Side-chain replacements in a minibinder against a bacterial reductase domain

The target was a bacterial protein containing a pyrroline-5-carboxylate reductase catalytic N-terminal domain. All structures and binding outcomes here were computed, not measured.

Target: MRIGIIGSGKVGSTLGKLWAQAGHEVMFSFSRKPERLKILAQQIGSNAQNGTPAEAASFGEAVLFAPNFCLIKEAIAQAGSLADKIVIDTTNPYRWGSDSIVRMVDENISGAEEILKLIPKADLVKAYSSFQPSALLRLAEHSLDQRLAVAIASDYDDAKKIVSSLVEDSGGRPFDLGPLQNARLMEIPGPFSYADDMILDDALERRFQILGY

Starting design: MSFFLGFTLEERLENVKEAIEYAEEYLKDALDGSHKGFYTKDELKRVIRRLKRKEKKLEKEIKEQQ

Co-folded model of the target and the binder:
């Protein structure tokens, strides 16, 4: 499928490479160094290209949204319309302060729910936010029964099915975390944060204990 | 690491018993074809076995405290 990437740091570039290797068409965008996006696309091959955020939003049947959380409004402004797009939110609502991480949204709401307020017509799916970039790079290195579980939270069932297929193509094992309101559970210190070593059996056990459904 | 740090052993046991009930209902729906979920019946059976082992361990720990 066609995948637009808005935010091409370590997370966005890693997932774009994995999906291109799986045969998807990817367009990288939104970087402080746009020349690096052209080099990245050339290194990946004929199914990768670079463009503006608006071009990536138009190109993608799904859009990976991976900017730094402090830049989400700028990235959305440059993307233009994301209406009726599947938007995969990988962001974390934190920044580094002088001595610790600082949460950038209310404690009772997820970063994904705040992003949905900015793009209310998108089919928003929270996924991948619980991984360090090195763990993302190695997603496909595990045997099938040892694949890392990738939580998926969304109010849009058809979007969850499509993103589940993309998670499998990246080498992860998708598991359903339920509606978007549960996306907070993937944020520190939630029970589905720190997913770098969590296999499906661990994730399902926690799901039934915590959510009851 | 358990999400349930700070709960009593009896509270953890009740939670595990409830989790088994939810997982068994989920498996029943998958076996009769009414559920088009993310999980295979083998995956659900494995999780139920893990939860039942945890149930037995907690029951033993509670008896050893009393």

The 66-residue binder laid two helices against the target's C-terminal helix. Binder A19, A23, Y26, L44 and V47 surrounded target F208, while binder R46, R50 and K54 formed salt bridges along the acidic patch of target D201, D202 and E205. Between the binder's helices, loop residues F38 and Y39 met the target strand from R173 to D176. Each mutant was made from, and compared with, the best design so far, called the working design.

Mutant 1. For F3Y, R50S and L51M, the predicted change in binding was a large decrease. No reliable pose emerged, leaving only the old contacts to reason from. Binder R50 had paired with target D202 and E205, and a short, neutral serine probably could not substitute, though either other replacement may have contributed.

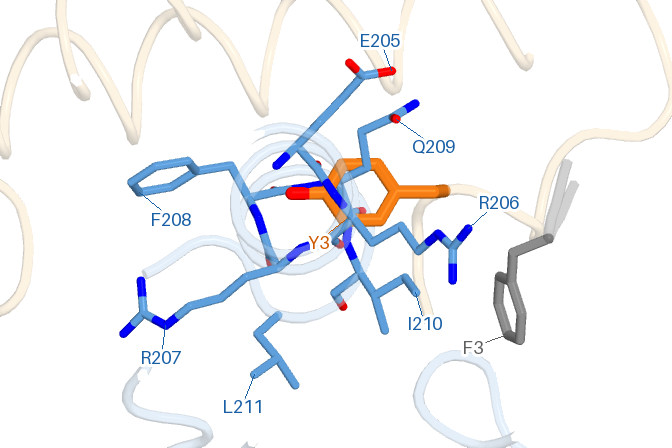
F3Y laid onto the earlier pose near target Q209 and I210, with the old side chain gray, the new one orange and target residues blue. Only one of the repeated predictions is pictured each time, with dashes for its possible hydrogen bonds; only those that persist from model to model count as bonds in the text.

Mutant 2. F4A, F38W and R50Q produced much looser predicted binding than the working design, with no dependable pose. Alanine offered less surface to target Q209, tryptophan may have crowded target P174 and D176, and glutamine removed a charge facing the acidic patch.

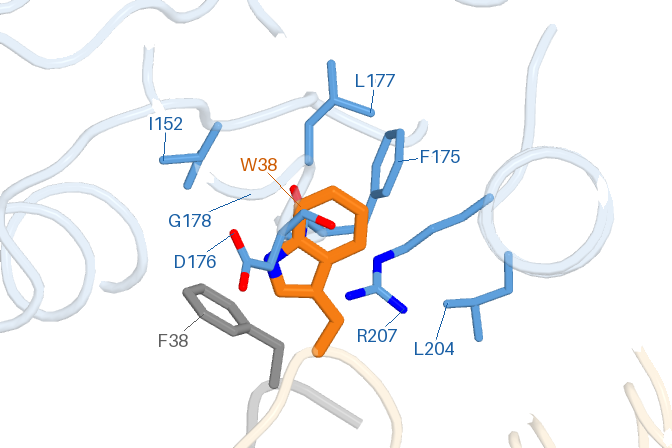
F38W laid onto the earlier pose near target F175 and D176.

Mutant 3. The A19L, L44E variant was predicted to bind far more weakly. It could not be placed confidently. Both original residues had packed on target F208, so leucine may have overfilled a tight space while glutamate brought charge against a nonpolar ring.

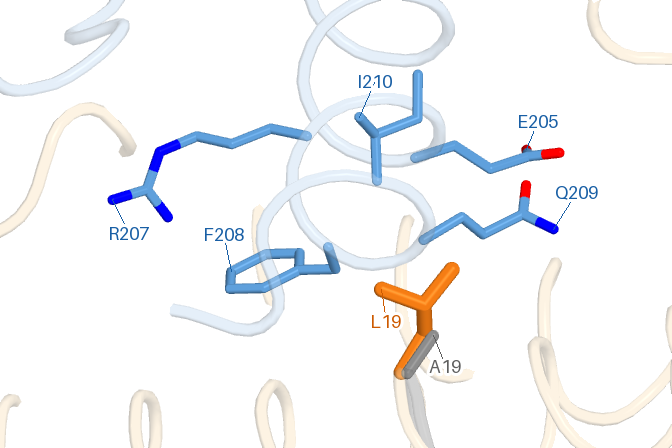
A19L laid onto the earlier pose beside target F208 and Q209.

Mutant 4. With F4M, Y26F and E43S, predicted binding fell sharply, and the pose was uncertain. The first two kept hydrophobic side chains where the binder had met target Q209 and F208. Serine could not reproduce binder E43's salt bridge with target R173, a plausible but unseparated cause.

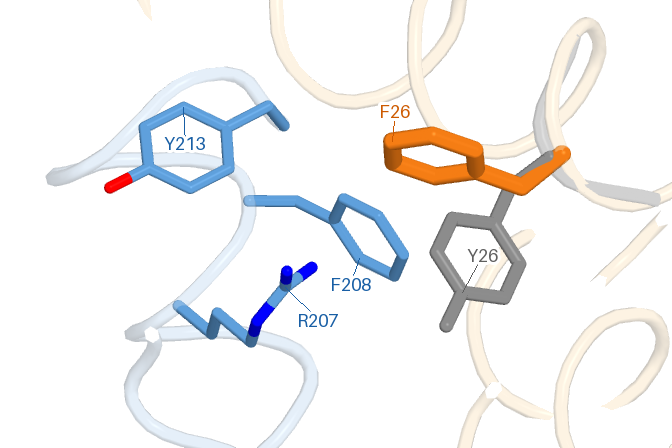
Y26F laid onto the earlier pose near target F208 and Y213.

Mutant 5. E43L and L51E gave much looser modelled binding. No convincing complex formed. Leucine gave up the charge pairing with target R173, and glutamate, replacing a leucine that had rested on target E205, may have been repelled.

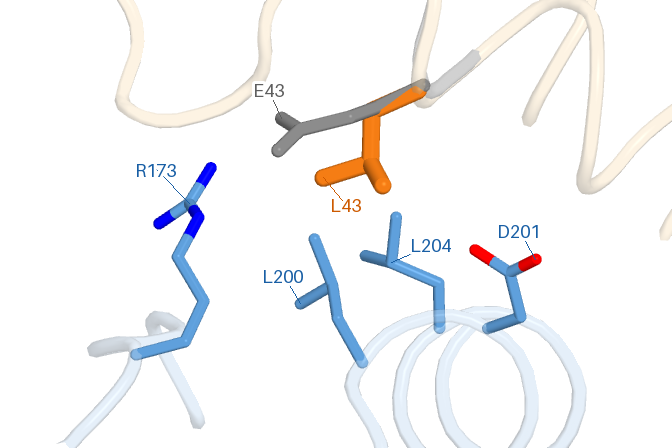
E43L laid onto the earlier pose near target R173 and L200.

Mutant 6. The F3H, Y22I, E43W variant was expected to bind far more weakly, and its placement was unresolved. The old side chains had touched target P191 and I210, G212, and R173 and L200, respectively. A bulky, neutral tryptophan seemed a poor partner for R173, but all three sites had changed.

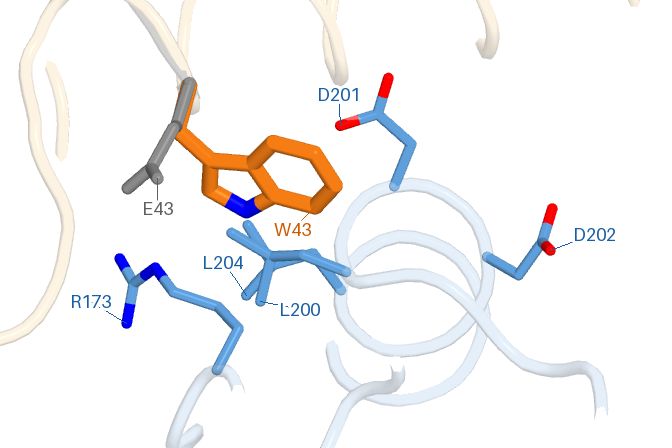
E43W laid onto the earlier pose near target R173 and L200.

Mutant 7. For E43Q, R46K and R50Y, the predicted change was a decrease in binding. No trustworthy pose was found. Lysine preserved the charge facing target D201, but the other two neutralized the partners of target R173, D202 and E205, which probably mattered more.

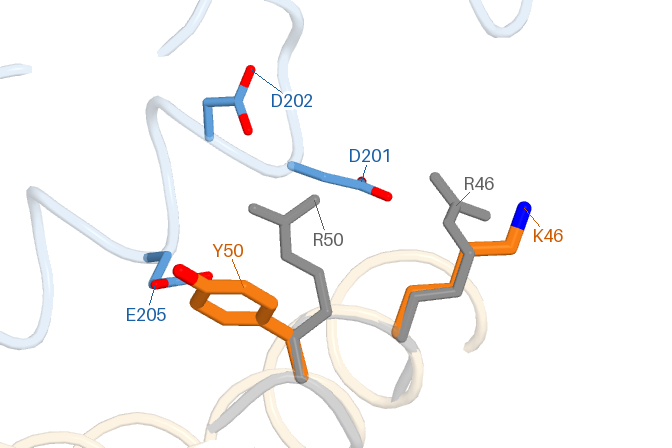
R50Y and R46K laid onto the earlier pose near target D201, D202 and E205.

Mutant 8. A23S, R46L and K54V produced looser predicted binding, again without a settled pose. Leucine and valine could not form the old salt bridges to target D201 and E205, and serine added polarity beside target F208. Any of these could have been responsible.

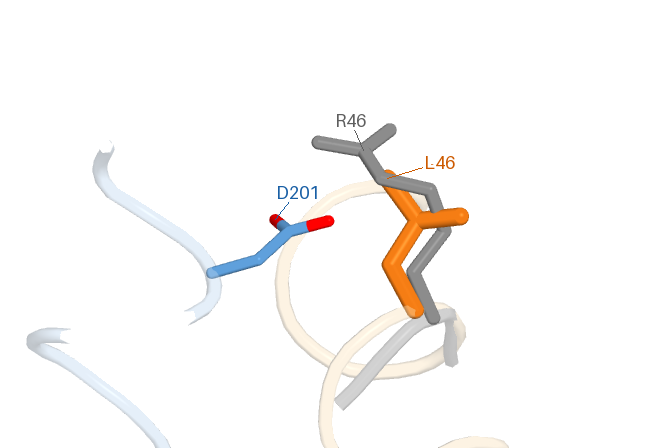
R46L laid onto the earlier pose near target D201.

Mutant 9. The F3Y, F7M variant was predicted to bind far more tightly and became the working design. Binder Y3 rested on target P191 and I210 just as phenylalanine had, and position 7 made no lasting target contact before or after. These contacts did not explain the gain, and neither replacement could be credited alone.

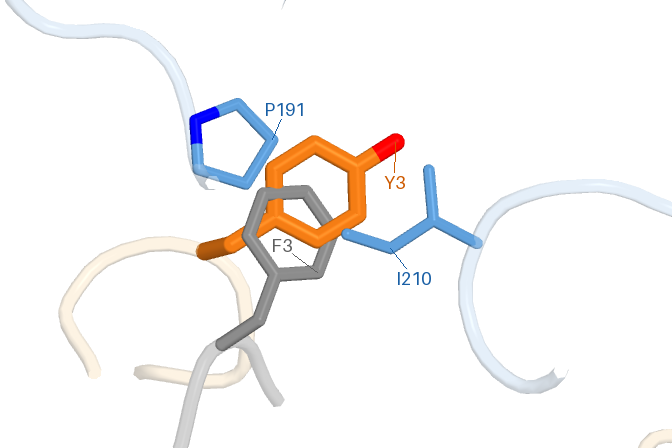
F3Y beside target P191 and I210.

Mutant 10. With E18W and F38L, predicted binding dropped steeply. The binder adopted a different pose. Position 18, previously free of steady contact, now lay on target Y94, I101 and I188. Binder F38 had packed on target K160, S164 and D176, whereas L38 only grazed target E107, N108 and R184. The new tryptophan may have favored a competing patch.

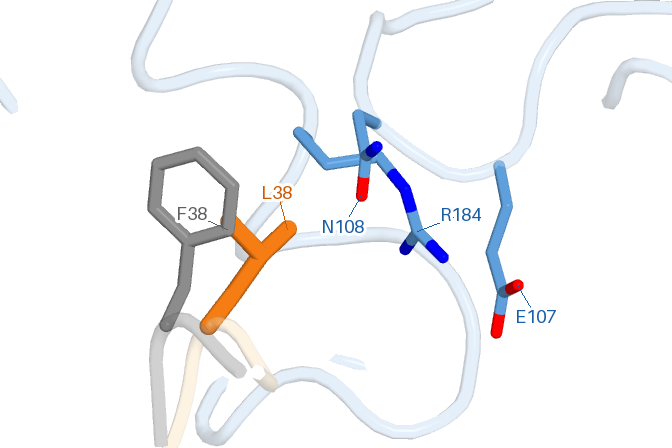
F38L near target E107, N108 and R184, with the old binder laid onto the new pose.

Mutant 11. A19I and K54D gave much looser computed binding and no reliable pose. Branched isoleucine may have crowded target F208 and Q209. Binder K54 had bonded to target E205 and Q209, and aspartate would be expected to repel E205.

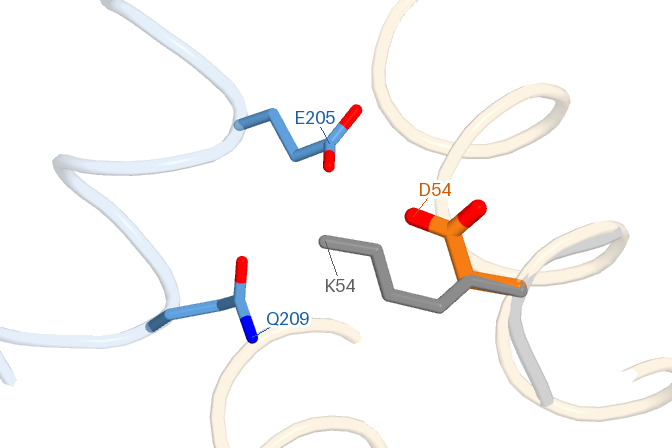
K54D laid onto the earlier pose near target E205 and Q209.

Mutant 12. The Y22S, E25Q, K41Q variant was predicted to bind far more tightly and became the working design. Binder Y22 had touched only target G212. Serine kept that contact, packed on target Y213 and hydrogen-bonded to its backbone. Binder Q25, Y26 and D29 also gained contact with Y213, D29 through a hydrogen bond, although binder F38 lost target K160. Position 41 stayed off the interface. The smaller residue at 22 may have made room for the target's last residue, but the replacements were not separated.

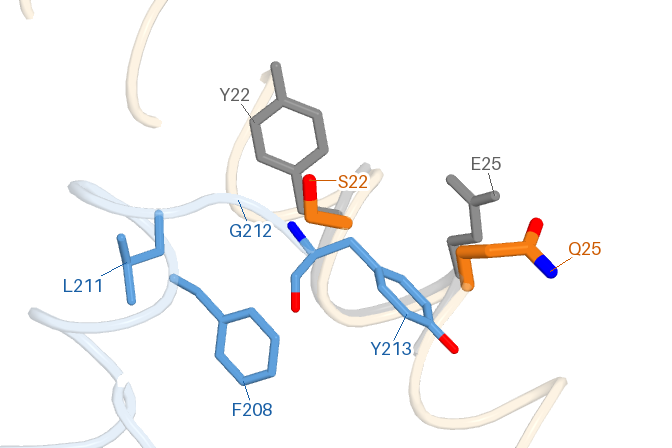
Y22S and E25Q beside target G212 and Y213.

Mutant 13. For S22Y and F38L, the predicted change was a large decrease in binding. Restored Y22 touched only target G212, and binder Q25 and Y26 lost their packing on target Y213, as D29 lost its hydrogen bond. Binder L38 kept the backbone hydrogen bond to target R173 and the contact with P174, but exchanged S164 and D176 for F175. Losing the hold on Y213 seemed the likelier cause.

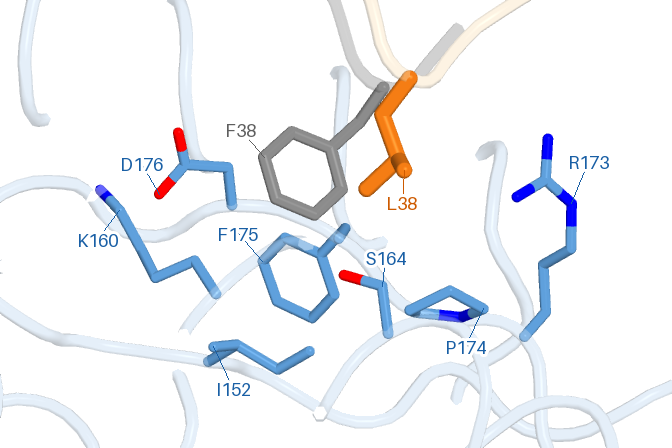
F38L near target R173, P174, F175 and D176.

Mutant 14. V16T and F38L produced predicted binding about equal to that of the working design, which was retained. Position 16 only brushed target Q209 either way, and L38 made the same contacts as in mutant 13. Leucine therefore seemed tolerable here, pointing to S22Y as the source of that earlier loss.

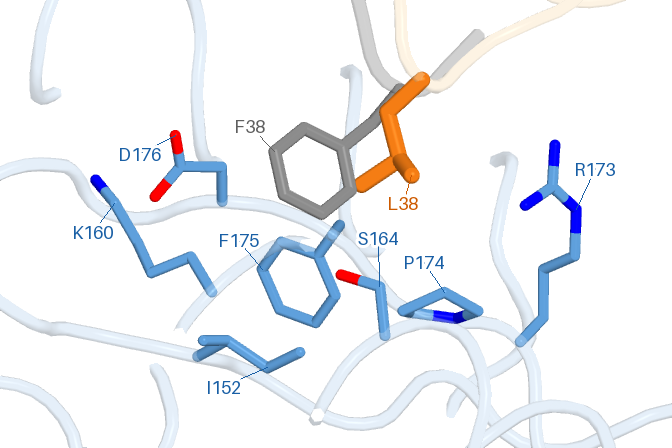
F38L beside the target strand from R173 to D176.

Mutant 15. The V16T, E18W, H35I variant was predicted to bind about the same and was not adopted. Binder T16 remained marginal, while W18, unlike in mutant 10, packed on target I210, L211 and G212. Isoleucine lost binder H35's hydrogen bond and most of its contact with target Y213. Binder S22 also stopped packing on Y213, and binder Y39 on target L200. Gains and losses may have cancelled.

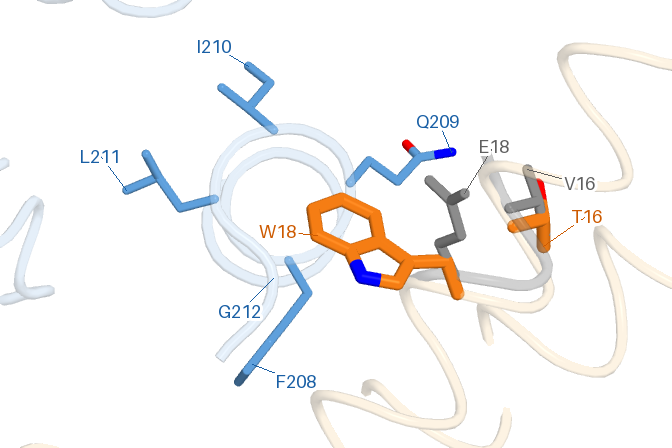
E18W and V16T near target Q209, I210, L211 and G212.

Mutant 16. With Y39D and L51I, predicted binding decreased greatly. Binder Y39 had packed on target F175, L200 and L204 and hydrogen-bonded to the backbone of D176. Aspartate traded all this for a salt bridge with target R207, probably poor compensation in a hydrophobic pocket. Binder I51 kept target E205 but lost Q209, and binder S22 and Q25 lost their hold on target Y213.

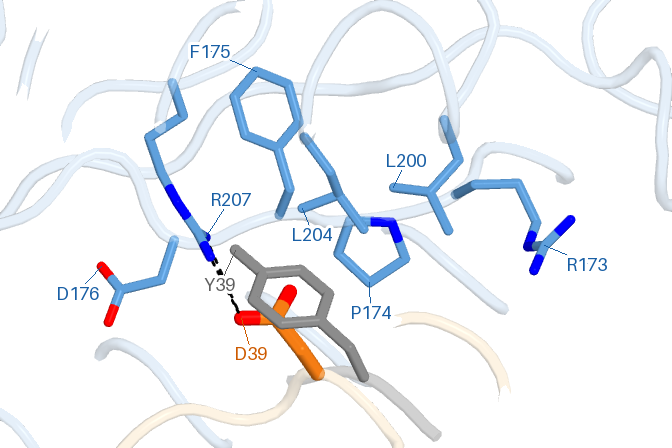
Y39D near target F175, L200, L204 and R207.

The best design overall was mutant 12, carrying F3Y, F7M, Y22S, E25Q and K41Q. It had a confidently modelled interface and was predicted to bind far better than the start.

Final design: MSYFLGMTLEERLENVKEAIESAEQYLKDALDGSHKGFYTQDELKRVIRRLKRKEKKLEKEIKEQQ

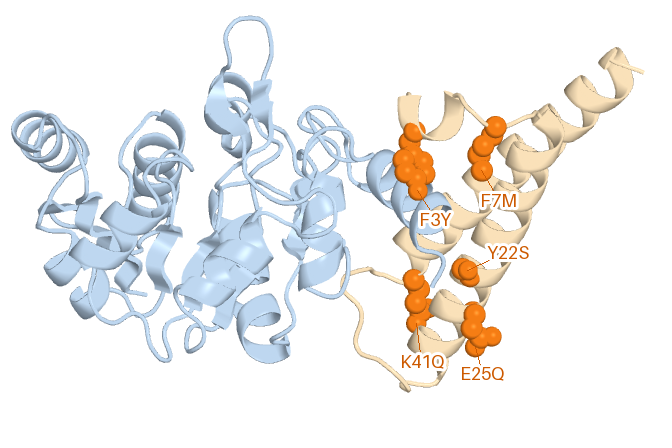
The final complex, with the target pale blue, the binder pale orange and side chains differing from the start as orange spheres.

Because replacements always came in groups, the preferences of single positions remained inferences. The predictions favored a snug nonpolar cradle for target F208, built from small binder A19 and A23 with Y26, L44 and V47. Nearby, binder N15 hydrogen-bonded to target Q209, L51 packed against it, and aromatic Y3 covered target P191 and I210. They also favored complementary charges, with binder E43 facing target R173 and binder R46, R50 and K54 facing the acidic patch. Binder Y39 suited the hydrophobic pocket by the target strand, while position 38 appeared to accept phenylalanine or leucine. At the target's C-terminus, small polar S22 with Q25, Y26, D29 and H35 engaged Y213. The changes to avoid, by these predictions, were bulk at binder positions 19 and 22, acids at 39, 44, 51 and 54, and loss of the salt bridges.